The binder covered a mostly helical face of the nucleotide exchange factor GrpE from Acidaminococcus, where a strip of aliphatic and aromatic side chains ran between charged edges.

Target sequence: MSELEGAFIQVILESWRFAKGYSKLVEKLDLLERQKYRGRYDWYLRKLREQAERAGFVLKEYDEGTVYDPGMAVKALNADEFPEGTSLVVEQMVEPIILRTDGQLVKLGTILVRGKA

The starting design was a 94-residue minibinder: DDEDEDETFEDLDIEEFEELLDDFFDPEEVRRFFSEFELFFNYANRAKRLFEEEGGSPESSQLYSILKNFFKSFADFALFLILELKERRKKKKS

Folding the sequences together gives this model.
Amino acid sequence: MSELEGAFIQVILESWRFAKGYSKLVEKLDLLERQKYRGRYDWYLRKLREQAERAGFVLKEYDEGTVYDPGMAVKALNADEFPEGTSLVVEQMVEPIILRTDGQLVKLGTILVRGKA
Amino acid sequence: DDEDEDETFEDLDIEEFEELLDDFFDPEEVRRFFSEFELFFNYANRAKRLFEEEGGSPESSQLYSILKNFFKSFADFALFLILELKERRKKKKS
């Protein structure tokens, strides 16, 4: 099952990334229509999370500004670009954390970080 | 029967979708958006092939249903955007 499971996990990840791409595109539309597009985005994420859970997976994200801790289940792609000892926060989720429904880690998330300054 | 006849995916006119996006967004943004769309399609088809190669079972049938619901949700989401951009293009012309 690991090869099929792996492909299915990639379907989940690409579905999530597609939603984020959509969100970025529609944020450039006028304010009066933004609530409609946001509602559809929220609907899509709910459907994605529902299907992932049926398959035994839970997606976890950190909000922008969350203090970055190396103990978090994420890989910080650009952490090496900062001086040692720099306080870092989550700038952006690049990939969500994938857990099983019992909490077991399946795949590390991926983030970009920025200096807290 | 054509393998591209997955109900939800075949409702999408990819060329029309790209043309609509080009009317409203920078070409670079559109290209990025479509690269994610293509990756989703590729992985979904790979998962479908792997499932079918395993021969199917009641447990495998549930996973197939889940995969089809991903396709449907994805297609419905894309179709919503297409219809909204068509309406917006009509308003720009008036």

Its third and fourth helices supplied most of the interface. All structures and effects on binding were computed, and none was tested by experiment. Each variant was built on, and compared with, the best design so far, called the incumbent. Substitutions always refer to the binder.

If I had to sum up the prediction for F37W with F40L in a word, it would be worse. On helix 3, binder W37 still met target F18, and binder L40 still met target V11, E14 and S15. Those unchanged partners explained little, though binder F70 lost target F8, hinting at disturbed packing nearby.

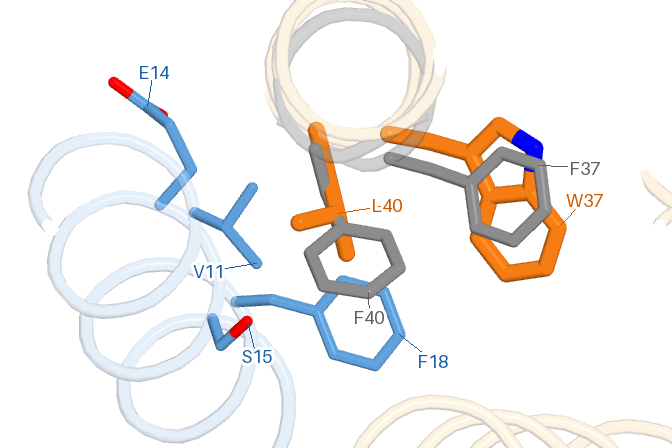
F40L and F37W beside target V11, E14, S15 and F18, with old side chains gray, new ones orange and target residues blue. Each close-up shows one of several predicted models, with close polar atoms joined by dashes; some don't hold up in repeat predictions, and the text doesn't count them.

The predicted effect of F51D with F74R on target engagement was a large reduction. The model could not place the binder reliably. Binder F51 had grazed target L4, and binder F74 had rested against target F18, so the likely problem was putting charges into hydrophobic surroundings.

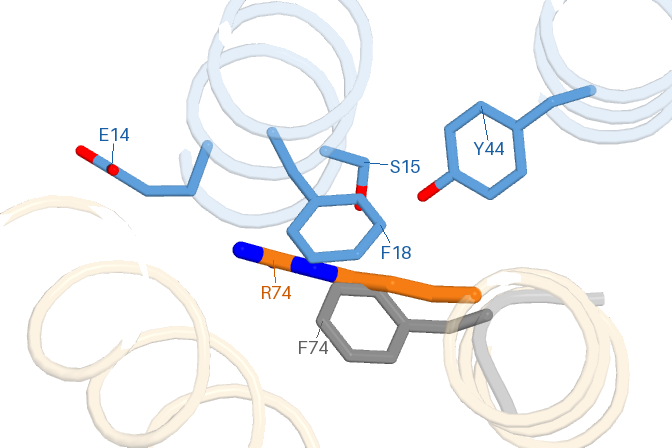
F74R with target E14, S15, F18 and Y44.

The S73Y variant showed better predicted binding and became the incumbent. On helix 4, serine had reached only target Y44, whereas tyrosine also reached W43, K47 and Q51, plausibly covering more of that partly aromatic patch. Binder R46 also gained a salt bridge to target E3.

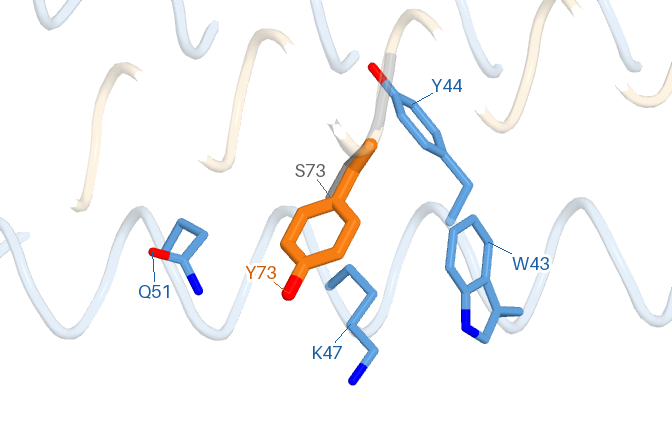
S73Y with target W43, Y44, K47 and Q51.

In a word, F33I with F70L was predicted to be neutral, and the incumbent stayed. Binder I33 kept target F18 and L25 but lost G21 and Y22. Binder L70 kept target L48 and Q51 but lost F8, V11, I12 and S15. The contacts did not explain why so much could be shed at no apparent cost.

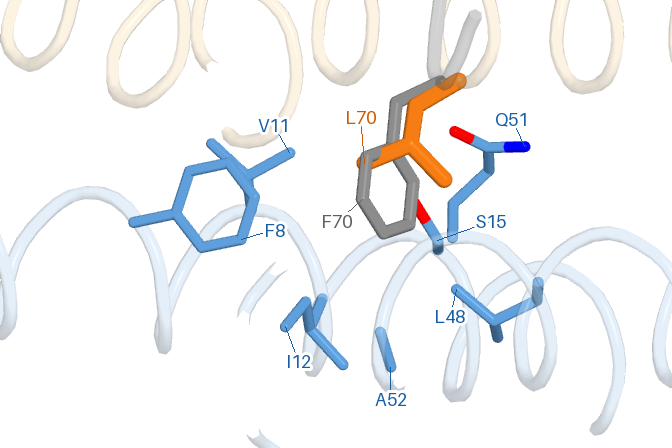
F70L with target F8, V11, I12, S15, L48, Q51 and A52.

For A78Y with L81F, modeled engagement fell. Binder Y78 only brushed target F18, as alanine had, while binder F81 added target L25 to the existing contact with Y22. Binder R46 lost its salt bridge to target E3. The extra bulk on helix 4 may have shifted the fit.

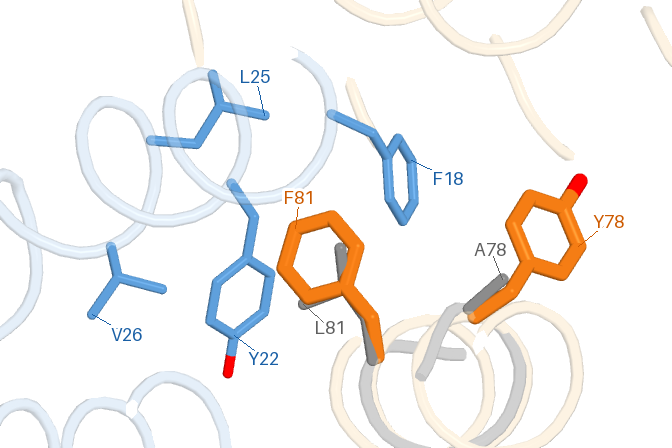
L81F and A78Y with target F18, Y22, L25 and V26.

The F33I variant, with no accompanying change, showed essentially unchanged predicted binding and was not kept. Isoleucine held target F18, G21 and L25 and gave up Y22, suggesting that a smaller hydrophobic side chain could serve here.

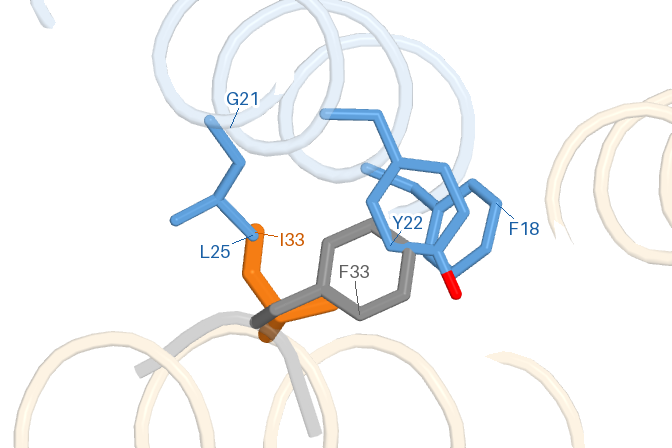
F33I with target F18, G21, Y22 and L25.

My one-word summary of the prediction for I66L with R88Y was worse. On helix 4, binder L66 retained target F8, R54 and A55 but lost Q51. Binder R88 had formed a salt bridge with target E33 and a hydrogen bond with Y37, and tyrosine traded both for contact with target L29. Either change could have been responsible.

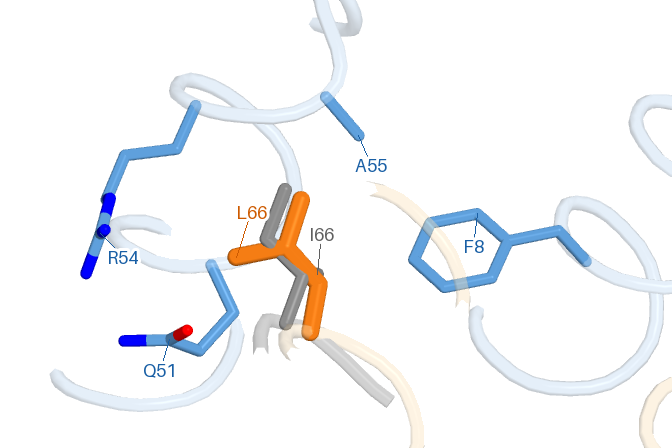
I66L with target F8, Q51, R54 and A55.

With Q62R and L81P, expected engagement was reduced. Binder R62 hydrogen-bonded to the backbone of target R54, which glutamine had only skimmed. However, binder P81 lost leucine's contact with target Y22, and binder F80 lost target K36. Proline lacks a backbone amide hydrogen and may have distorted helix 4.

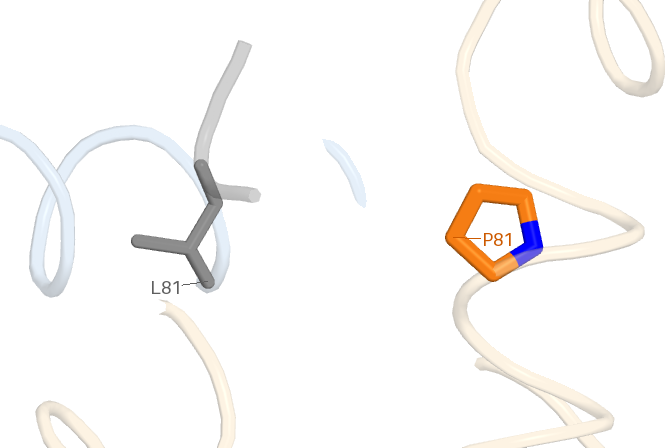
L81P, with the old binder overlaid on the new pose and no target residue near enough to draw.

The L21Q and A47S variant showed poorer predicted binding. On helix 2, binder Q21 lost leucine's faint contact with target L25. On helix 3, binder A47 had lain just within reach of target L4, A7 and V11, and serine formed a hydrogen bond to the backbone of target F8. Both changes put polar groups near hydrophobic surface, a cost that bond may not have repaid.

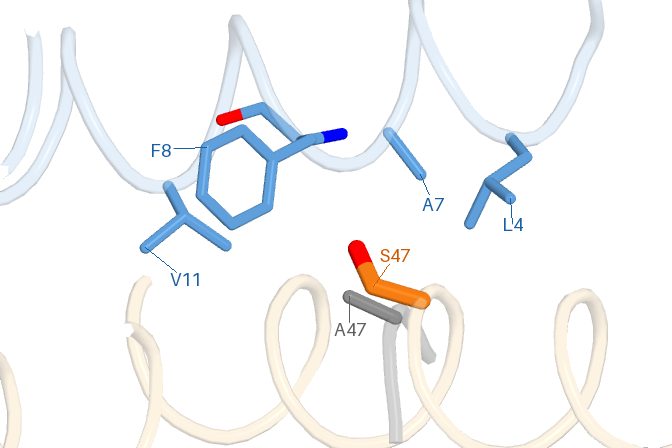
A47S with target L4, A7, F8 and V11.

Summed up, F33Y with I66D was predicted to be far worse. Binder Y33 kept target G21 and L25 but lost F18 and Y22. Binder D66 gained a salt bridge to target R54, yet lost Q51 and remained against F8 and A55. Stripping water from a carboxylate there was probably costly, although the tyrosine could also have contributed.

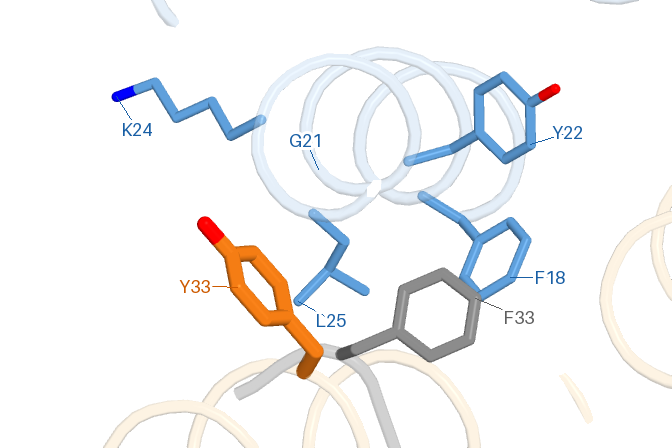
F33Y with target F18, G21, Y22, K24 and L25.

The computed effect of I66L with R88Q was weaker engagement. Binder L66 again lost target Q51, and binder Q88 only grazed target E33 and Y37, where arginine had made polar bonds. Both variants carrying I66L had now fallen behind, but both had also removed that arginine.

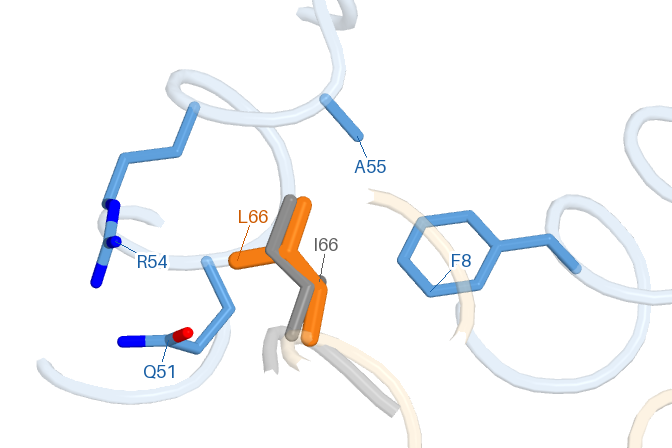
I66L with target F8, Q51, R54 and A55.

The Y73S and F77L variant showed better predicted binding and became the incumbent. Binder S73 again touched only target Y44. Binder L77 kept target F18, Y22 and Y44 while releasing A19, R40 and Y41. Nearby, binder D76 gained target W43 and binder F80 gained target Y22. Because position 73 had reverted, this design differed from the start only by F77L, which therefore accounted for the advance over the start. Leucine perhaps let helix 4 settle more comfortably among the target's aromatic rings.

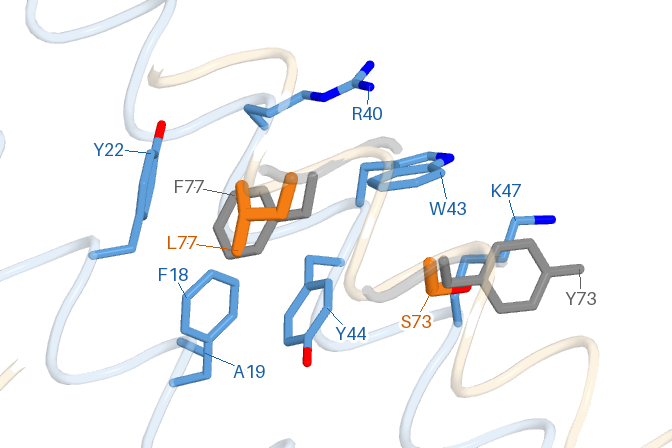
F77L and Y73S with target F18, A19, Y22, R40, W43, Y44 and K47.

The one-word prediction for F25L with E54K was neutral, so neither was kept. In the binder's loop, leucine held target L25 and K28 but lost L29, while binder K54 drew back from target L4, which glutamate had contacted. Gains elsewhere, including binder L81 against target Y22 and L25, may have offset the losses.

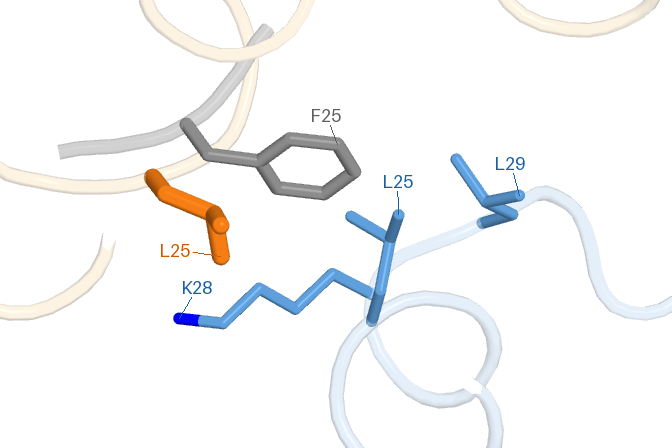
F25L with target L25, K28 and L29.

R88Q alone left modeled engagement comparable to the incumbent's and was set aside. Glutamine preserved the hydrogen bond to target Y37 while losing L29 and D30. In this incumbent, binder R88 no longer had a salt bridge to target E33, so the result did not settle the earlier cases involving I66L.

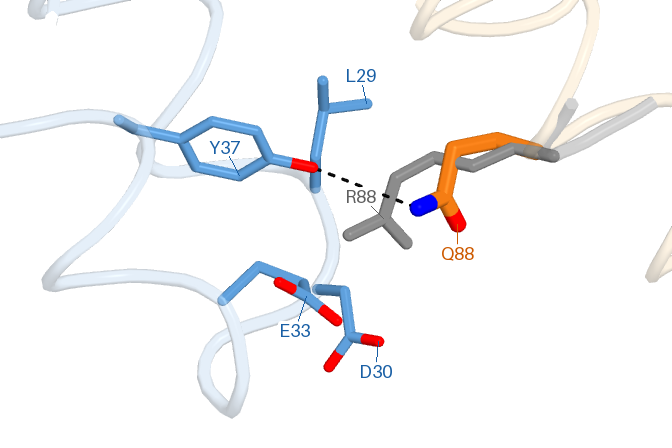
R88Q with target L29, D30, E33 and Y37.

The R32E and A47V variant showed better predicted binding and became the incumbent. On helix 3, binder R32 had made no lasting target contact, whereas glutamate formed a salt bridge with target K24. Binder V47 nestled against target L4, A7 and F8, apparently filling space that alanine had left open. Both changes made chemical sense, and neither was tried alone.

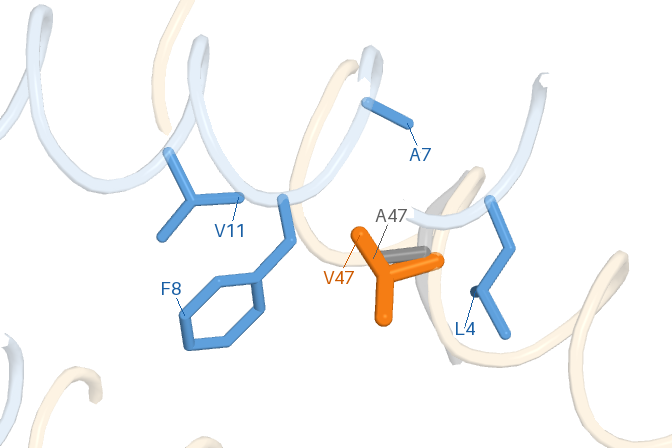
A47V with target L4, A7, F8 and V11.

In a word, the prediction for F33I with R88N was worse. Binder I33 kept target F18 and L25 but lost G21, and binder N88 kept the hydrogen bond to target Y37 but lost L29 and D30. The salt bridge from binder E32 to target K24 also disappeared. F33I had been neutral earlier, so the cost may have come from the short asparagine or from isoleucine's new neighbor at position 32.

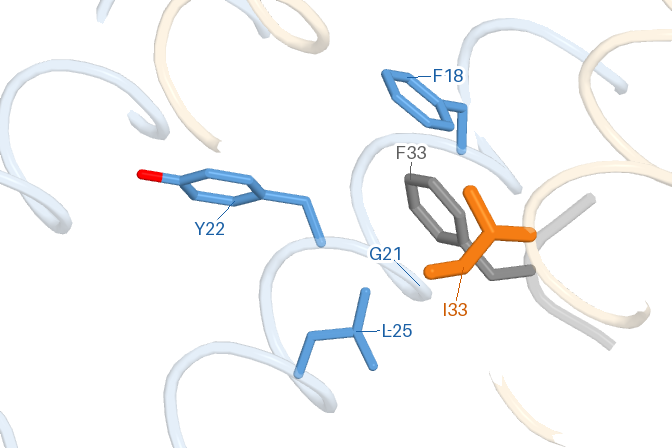
F33I with target F18, G21, Y22 and L25.

The best design overall carried R32E, A47V and F77L. It had a confidently modeled interface and was predicted to bind far better than the start.

Final sequence: DDEDEDETFEDLDIEEFEELLDDFFDPEEVREFFSEFELFFNYANRVKRLFEEEGGSPESSQLYSILKNFFKSFADLALFLILELKERRKKKKS

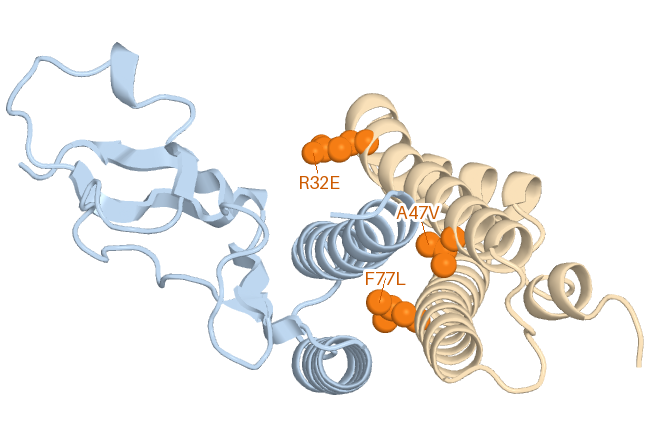
The final complex, with the target pale blue, the binder pale orange and side chains that differ from the start as orange spheres.

The predictions favored a hydrophobic center with side chains sized to fit. Binder V47, L50, F51 and L63 covered the end around target L4, binder I66 and F70 met target F8, and binder F40 and Y43 lay over target V11. Binder F33, F37, F74 and L77 surrounded target F18, with binder F80 against target Y22 and Y37. Larger was not reliably better: leucine beat phenylalanine at binder position 77, and tyrosine helped at 73 but was never tried alongside L77. Positions 33 and 70 tolerated smaller hydrophobic residues in an earlier incumbent.

At the edges, the favored design paired opposite charges: binder E29 with target K28, binder E32 with target K24, binder R46 with target E3, and binder E84 with target K36. Binder position 88 accepted arginine or, in the F77L background, glutamine, each hydrogen-bonding to target Y37.

The predictions argued most strongly against variants that put charge at hydrophobic binder positions 51, 66 and 74. They also disfavored those with proline in helix 4, serine at 47, leucine at 66 or added bulk at 78 and 81. Each of these came paired with another substitution, so the blame on any single residue remained an inference.